User: What is the target, and where does the nanobody sit on it?

Reply: The target is a DUF4825 domain-containing protein from Bacillota, possibly just one domain of it. The site combines a loop rich in aromatic residues, neighbouring helices, strands bearing acidic side chains, and a serine-glycine loop. No experiment backs what follows: the structures and binding outcomes are all computed predictions.

User: Here is the target sequence: MPLSEYGFVFEIDSQNCGVTIDYHFTDWYGNENLYTERALVYNSVSIFALIENLKYITFNFSGSSYSVTRDAIENNYPNYNDIFTDNSIDIGNFRQYVEQKMNDRLFVSNIFRIFEKE

And here is the starting nanobody: QVQLQESGGGLVQPGGSLRLSCAASGFTISDYEMGWFRQAPGKEREFVAASISAIGFTNYADSVKGRFTISTDNAKNTVYLQMNSLNSGDTAVYYCAAQLVYRNGVPVRNAETYWGQGTQVTVSS

Structure prediction before any mutation:
């Protein structure tokens, strides 16, 4: 999972069906590089795909916070439902519709607009 | 009192090199993400390079990869930016930045970014 090799903490909100991911670094890499945006788009799609009942994700950096809902991803991420075959992730489709799309700067920046920064 | 003081800017010819220094006081840089940003006239401040020395993390803007190197000297509480193969697009005021990212191994929230006063780098033909 992108950004995970540098350490993070999971917090679970079982009452509201959410998770919080606390990172050990800043979100300084958002400009022309889109590193933060790529990581959050990839991670949110992956986590929602793996955890069926999860409704929202919050990503904390040391000086900022971002959140996204399952509804926002499912309604705005092209071909989201096509990553599944028989209710499980199809690895080939995940590679096509998620992994390969992370190299498309306009795609990533457009999807990232559904995230809320706090 | 947290302070960041940049030095090492100046006038340099295209293809030349400069080394910027940022001396930190009021905190120990090992718990911080340290970085360099730059701002050219009429443009937004943009990310250049960042380092978290405690975990060996570095990251660079695509426009400077392979030409610039960020490093730290924890004993001097100082972060550096070695800038090689400079071109006119590198002309800007360069700012040192610091943000707390660790406290006893735990992620920090709501940390502020501390900024230096900036040092001018001018690449002229």
């Amino acid at each position: 999972m992108p950004l995970s090799e540098y350490g993070f903490v999971f917090e679970i909100d079982s009452q509201n069906c959410g998770v919080t991911i606390d990172y050990h670094f800043t979100d300084w890499y958002g400009n022309e590089n889109l590193y933060t945006e790529r990581a959050l788009v990839y991670n949110s799609v992956s986590i929602f795909a793996l955890i069926e009942n999860l409704k929202y994700i919050t990503f904390n950096f040391s000086g900022s916070s971002y959140s996204v809902t399952r509804d926002a991803i499912e309604n705005n991420y092209p071909n989201y439902n096509d990553i599944f075959t028989d209710n499980s992730i199809d690895i080939g489709n995940f590679r096509q519709y998620v992994e390969q799309k992370m190299n498309d700067r306009l795609f990533v920046s457009n999807i990232f607009r559904i995230f809320e920064k706090e | 009192q947290v302070q960041l003081q940049e030095s090492g800017g100046g006038l340099v010819q295209p293809g030349g090199s400069l080394r910027l220094s940022c001396a930190a006081s009021g905190f120990t840089i090992s718990d911080y993400e340290m970085g360099w940003f730059r701002q050219a006239p009429g443009k937004e401040r943009e990310f250049v390079a960042a380092s978290i020395s405690a975990i060996g993390f570095t990251n660079y803007a695509d426009s400077v990869k392979g030409r610039f190197t960020i490093s730290t000297d924890n004993a001097k509480n100082t972060v550096y930016l070695q800038m090689n193969s400079l071109n006119s697009g590198d002309t800007a005021v360069y700012y040192c930045a610091a943000q707390l990212v660790y406290r006893n191994g735990v992620p920090v929230r709501n940390a502020e970014t501390y900024w230096g006063q900036g040092t001018q780098v001018t690449v002229s033909s």

Numbering runs sequentially along each chain, with no antibody scheme. Each round is compared with the reference, the best design so far. What does Gly35→Leu do in round 1?

Reply: The binder's Gly35, in CDR1, only grazes the target's Trp28. With leucine, the nanobody is predicted to bind much more weakly, and no reliable pose emerges. There is probably no room for a bulky side chain so near the tryptophan. The starting design remains the reference.

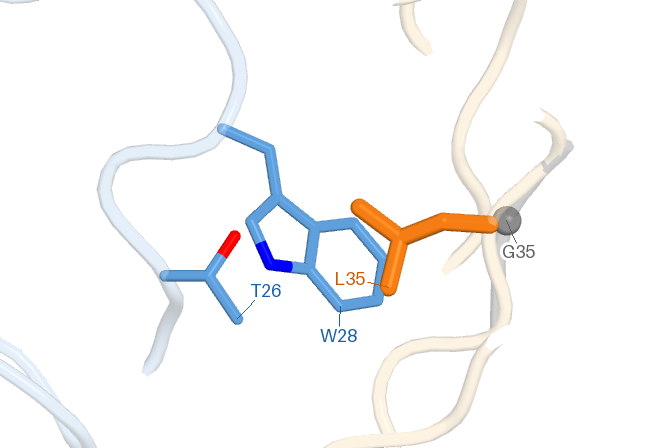
Gly35→Leu is laid onto the earlier pose beside Thr26 and Trp28, with the old side chain in gray, the new one in orange and target residues in blue. In every panel, a dashed line is a polar contact in that particular model; the description keeps to bonds found in a majority of the models.

User: Round 2 tries Gly35→Thr at the same spot beside the target's Trp28. How does that compare?

Reply: It is predicted to be harmful and is dropped. The nanobody adopts a different pose, in which its Thr35 has no consistent contact with the target. Even a modest branched side chain seems too much for the original arrangement.

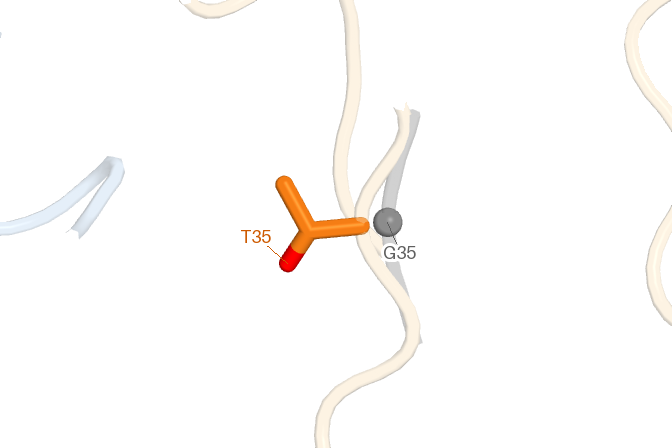
Gly35→Thr is shown with the old binder laid onto the new pose, and no target residue close enough to draw.

User: What about Ile52→Asn in round 3?

Reply: Ile52, in the binder's CDR2, rests against the target's Phe25. This variant is predicted to bind more tightly and becomes the reference. Asn52 hydrogen-bonds to the backbone of the target's His24, while the binder's Ile55 takes over contact with Phe25. The binder's Ala50 and Phe57 also reach the target's Tyr29 and Tyr35, respectively, and the binder's Glu46 no longer sits near the target's like-charged Glu32. The amide probably satisfies a backbone group that isoleucine cannot, while the hydrophobic cover is preserved.

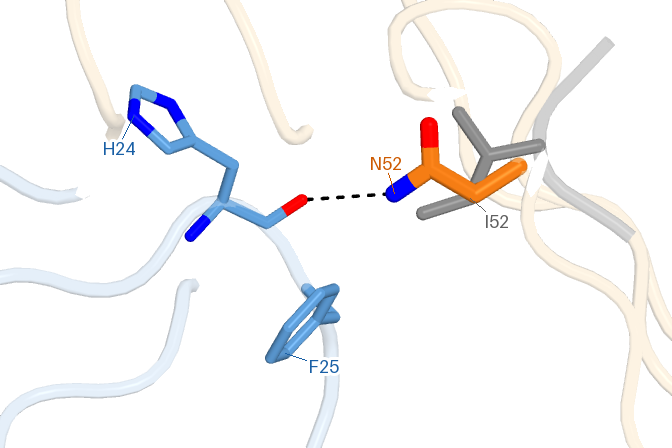
Ile52→Asn is shown with the target's His24 and Phe25.

User: Round 4 is Pro107→Arg + Arg109→Lys. What happens?

Reply: Both positions are in CDR3. Pro107 lies against the target's Val9, Asp22 and His24, and Arg109 forms salt bridges with its Glu11 and Asp22 while touching Asn60. The prediction is much weaker binding, so the pair is discarded. Arg107 hydrogen-bonds to the backbone of the target's Tyr23 and Phe61, but Lys109 merely brushes Ser62, and the salt bridges are gone. Lysine may be unable to span the acids as arginine's broad guanidinium does, though losing proline's rigidity could also matter.

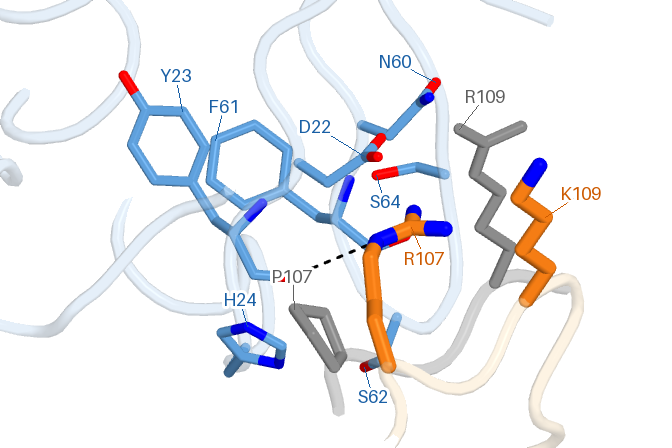
Pro107→Arg + Arg109→Lys is shown with target residues including Asp22, Tyr23, His24, Asn60 and Phe61.

User: And Ala50→Val in round 5?

Reply: The binder's Ala50, in CDR2, nestles against the target's Trp28 and Tyr29. Valine is predicted to be harmful, and alanine stays. Val50 touches the same rings, so the contacts explain little. Its extra bulk may shift the fit, since the binder's Glu46 is again close to the target's Glu32.

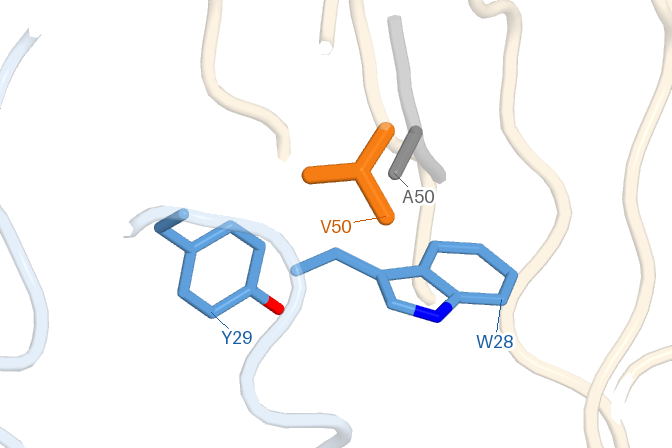
Ala50→Val is shown with the target's Trp28 and Tyr29.

User: How does Phe57→Gly + Leu100→Phe fare in round 6?

Reply: Phe57, in CDR2, sits among the target's Tyr6, Tyr29 and Tyr35, while Leu100, in CDR3, hardly reaches its Ser62. Together the replacements are predicted to weaken binding, and neither is kept. Gly57 retains only a faint contact with Tyr6, and Phe100 does no more at Ser62 than leucine. Removing a ring from the tyrosine cluster is the likelier cause, although the effects are not separated.

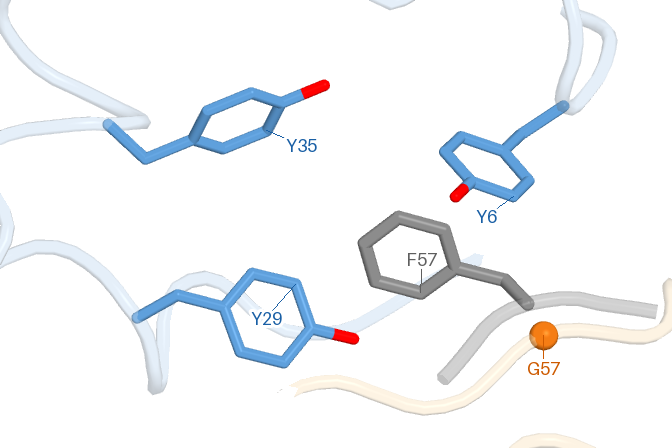
Phe57→Gly is shown with the target's Tyr6, Tyr29 and Tyr35.

User: Round 7 is Gln99→Glu. What does the charge do?

Reply: Gln99, in the binder's CDR3, touches the target's Thr26, Trp28 and Ser62, and hydrogen-bonds to Ser62 and the backbone of Gly63. Glutamate is predicted to be harmless but no improvement, so the reference stands. Glu99 keeps those hydrogen bonds and still lies against Thr26 and Trp28. Reach and the ability to accept hydrogen bonds probably matter more here than charge.

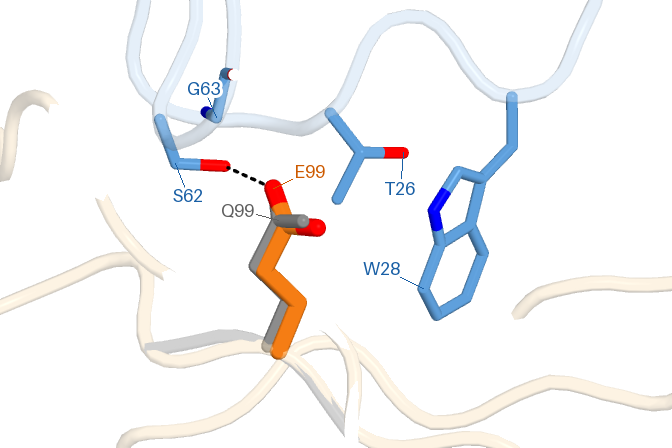
Gln99→Glu is shown with the target's Thr26, Trp28, Ser62 and Gly63.

User: What comes of Ala50→Gly + Arg109→Tyr in round 8?

Reply: In the reference, Ala50 contacts the target's Trp28 and Tyr29, and Arg109 pairs with its Glu11 and Asp22. The variant is predicted to bind more weakly and is set aside. Gly50 only skims Tyr29. Tyr109 hydrogen-bonds to Asp22 and touches the target's Asn60, but a neutral ring cannot form salt bridges. The binder's Gln99 also loses its hydrogen bonds. Either replacement could be responsible.

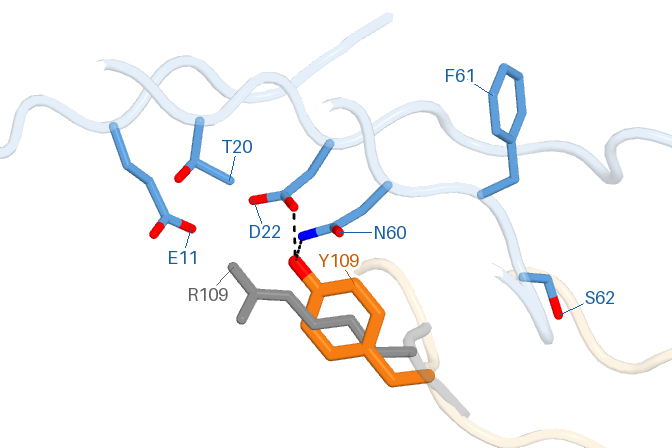
Arg109→Tyr is shown with target residues including Glu11, Asp22 and Asn60.

User: Round 9 brings Asn59→Leu + Val106→Arg. What is the result?

Reply: Asn59, in CDR2, leans on the target's Tyr29, and Val106, in CDR3, has no lasting target contact. Tighter binding is predicted, and both replacements enter the reference. Leu59 spans the target's Tyr29 and Tyr35, while Arg106 only grazes its Val9 and His24. The binder's Leu100 and Val108 also pick up contacts with the target's Ser62. A hydrophobic side chain plausibly suits the tyrosines, but the gain cannot be assigned to leucine alone.

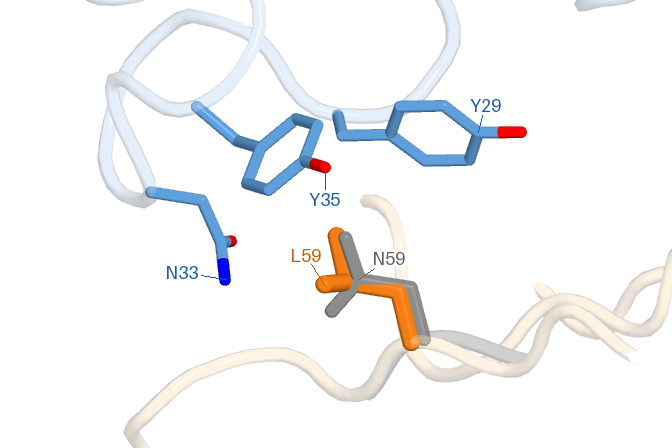
Asn59→Leu is shown with the target's Tyr29, Asn33 and Tyr35.

User: What about Glu33→Ser + Leu59→Ile in round 10?

Reply: The binder's Glu33, in CDR1, hydrogen-bonds to the target's Thr26, through both backbone and side chain, and to Tyr29, and it also touches Trp28. Leu59 covers the target's Tyr29 and Tyr35. This pair is predicted to be very harmful and is not kept. Ile59 still meets both tyrosines, but Ser33 touches only Trp28. Serine is probably too short to sustain the hydrogen bonds, though isoleucine's different branching may contribute.

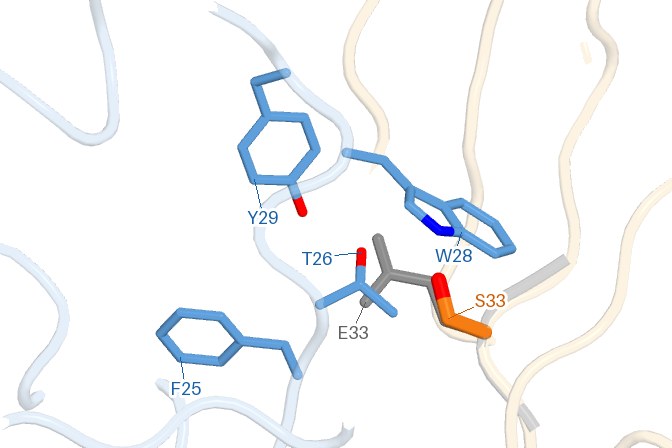
Glu33→Ser is shown with the target's Phe25, Thr26, Trp28 and Tyr29.

User: And Ala98→Asp in round 11?

Reply: Ala98, near the start of the binder's CDR3, makes only marginal contact with the target's Trp28. Aspartate is predicted to weaken binding greatly, so alanine stays. With no dependable pose, the contacts offer no explanation. A charge in this probably sheltered position might disturb the base of the loop.

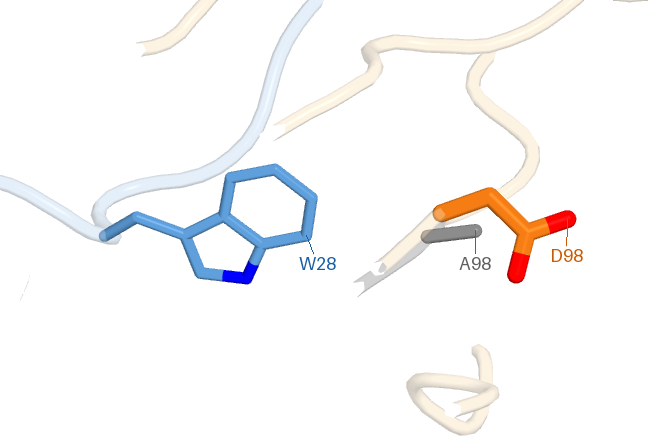
Ala98→Asp is shown with the target's Trp28.

User: Round 12 combines Val101→Ile + Thr113→Asp. How does it do?

Reply: Within CDR3, Val101 sits against the target's His24 and Phe25, and Thr113 just reaches its Trp28. The combination is predicted to bind more weakly, leaving the reference unchanged. Asp113 gains a hydrogen bond to Trp28, but Ile101 leaves His24 and Phe25 for the target's Ser62. The lost ring contacts may outweigh the new bond, or the added charge may itself be costly.

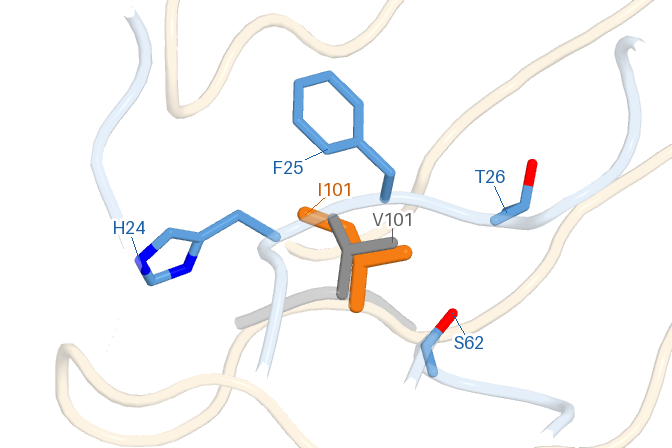
Val101→Ile is shown with the target's His24, Phe25, Thr26 and Ser62.

User: What does Arg106→Ser + Arg109→Asn do in round 13?

Reply: The binder's Arg106 lightly touches the target's Val9 and His24, whereas Arg109 makes the salt bridges with Glu11 and Asp22. Replacing both is predicted to be harmful, and the arginines stay. Ser106 skims the target's His24, and Asn109 only brushes its Phe61 and Ser62. Losing the salt bridges is the likely cost, though the charge at binder position 106 may count too.

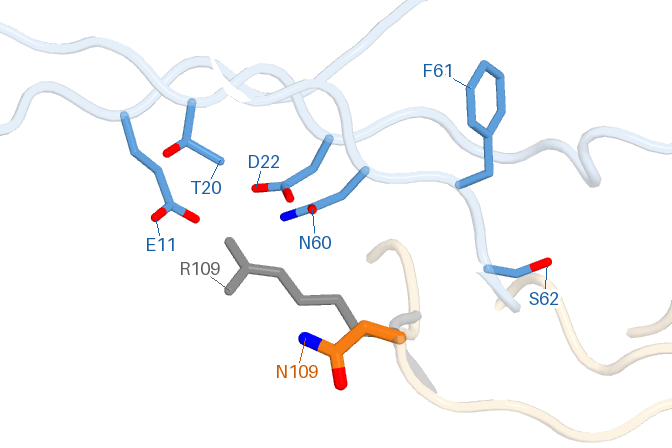
Arg109→Asn is shown with target residues including Glu11, Asp22, Phe61 and Ser62.

User: How about Gln99→Thr + Pro107→Lys in round 14?

Reply: The binder's Gln99 hydrogen-bonds to the target's Ser62 and Gly63, and Pro107 rests on its Val9, Asp22 and His24. Binding is predicted to be far weaker, and the pair is dropped. No trustworthy pose remains to inspect. Threonine may lack the reach that glutamine and glutamate share, and lysine may loosen a loop that proline stiffens.

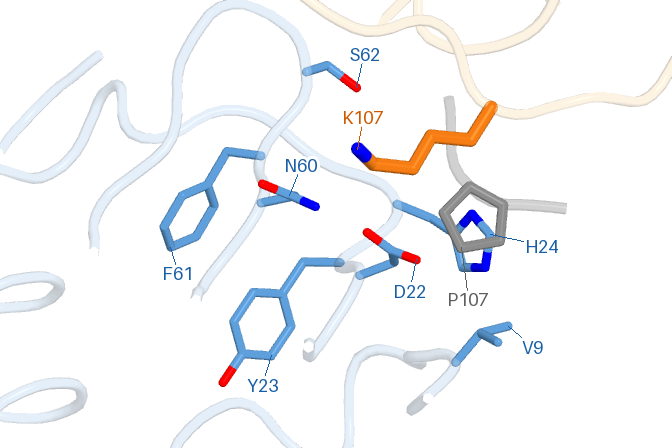
Pro107→Lys is shown with target residues including Val9, Asp22 and His24.

User: Round 15 is Arg109→Tyr by itself. What does it show?

Reply: Arg109 still links the target's Glu11 and Asp22 and touches its Asn60. With tyrosine alone, the nanobody is predicted to bind much more weakly, so arginine is retained. Tyr109 hydrogen-bonds to Asp22 and contacts Asn60 but leaves Glu11, and the binder's Gln99 loses its hydrogen bond to the target's Ser62. This isolates position 109 and suggests that a neutral hydroxyl is a poor substitute for arginine at this acidic patch.

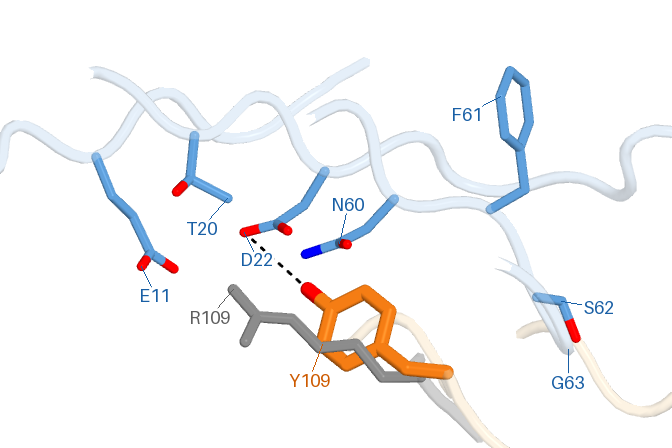
Arg109→Tyr is shown with target residues including Glu11, Asp22, Asn60 and Ser62.

User: And Gly105→Asn in round 16?

Reply: Gly105, in the binder's CDR3, has only a glancing contact with the target's His24. Predicted binding is essentially unchanged, and the replacement is not carried forward. Asn105 touches His24 just as lightly, probably because it lies at the rim of the interface.

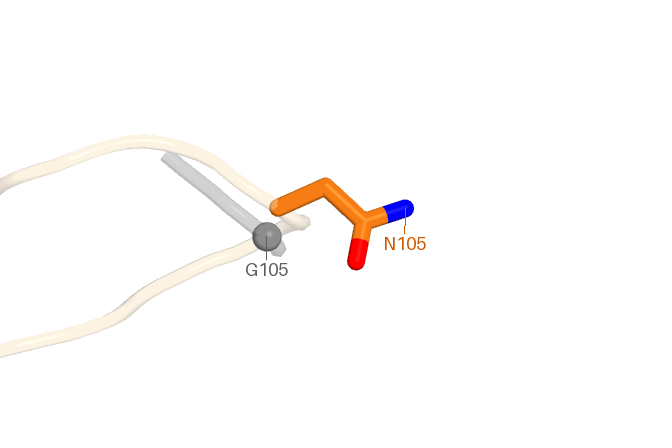
Gly105→Asn is shown with no target residue close enough to draw.

User: Which design is best overall?

Reply: It is the reference from round 9, carrying Ile52→Asn + Asn59→Leu + Val106→Arg. It is predicted to bind much more tightly than the starting nanobody, with moderate confidence in the modelled interface.

Its sequence is: QVQLQESGGGLVQPGGSLRLSCAASGFTISDYEMGWFRQAPGKEREFVAASNSAIGFTLYADSVKGRFTISTDNAKNTVYLQMNSLNSGDTAVYYCAAQLVYRNGRPVRNAETYWGQGTQVTVSS

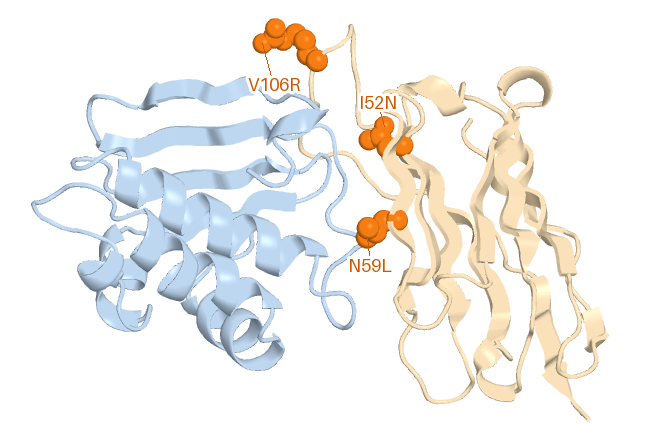
The whole final complex shows the target in pale blue, the binder in pale orange and the side chains that differ from the start as orange spheres.

User: So what does this target want from a binder?

Reply: The predictions favor a close fit around the target's Trp28, lined by the binder's Phe37, Phe47, Ala50 and Ala97, with Gly35 and Ala98 kept small. The target's Tyr6, Tyr29 and Tyr35 appear to suit hydrophobic partners such as Phe57 and Leu59, while Val101 and Pro107 cover its His24 region.

They also favor polar groups with the right reach: the binder's Glu33 for the target's Thr26 and Tyr29, Asn52 for the His24 backbone, glutamine or glutamate at 99 for Ser62 and Gly63, and Arg109 for Glu11 and Asp22. The backbones of the binder's Asn110 and Ala111 pair with Ser62 throughout.

The changes to avoid are added bulk at binder positions 35 and 50, aspartate at 98, and loss of Arg109. Shortening Glu33 or Gln99 and replacing Phe57, Val101 or Pro107 also look unfavorable, though that evidence comes only from paired replacements.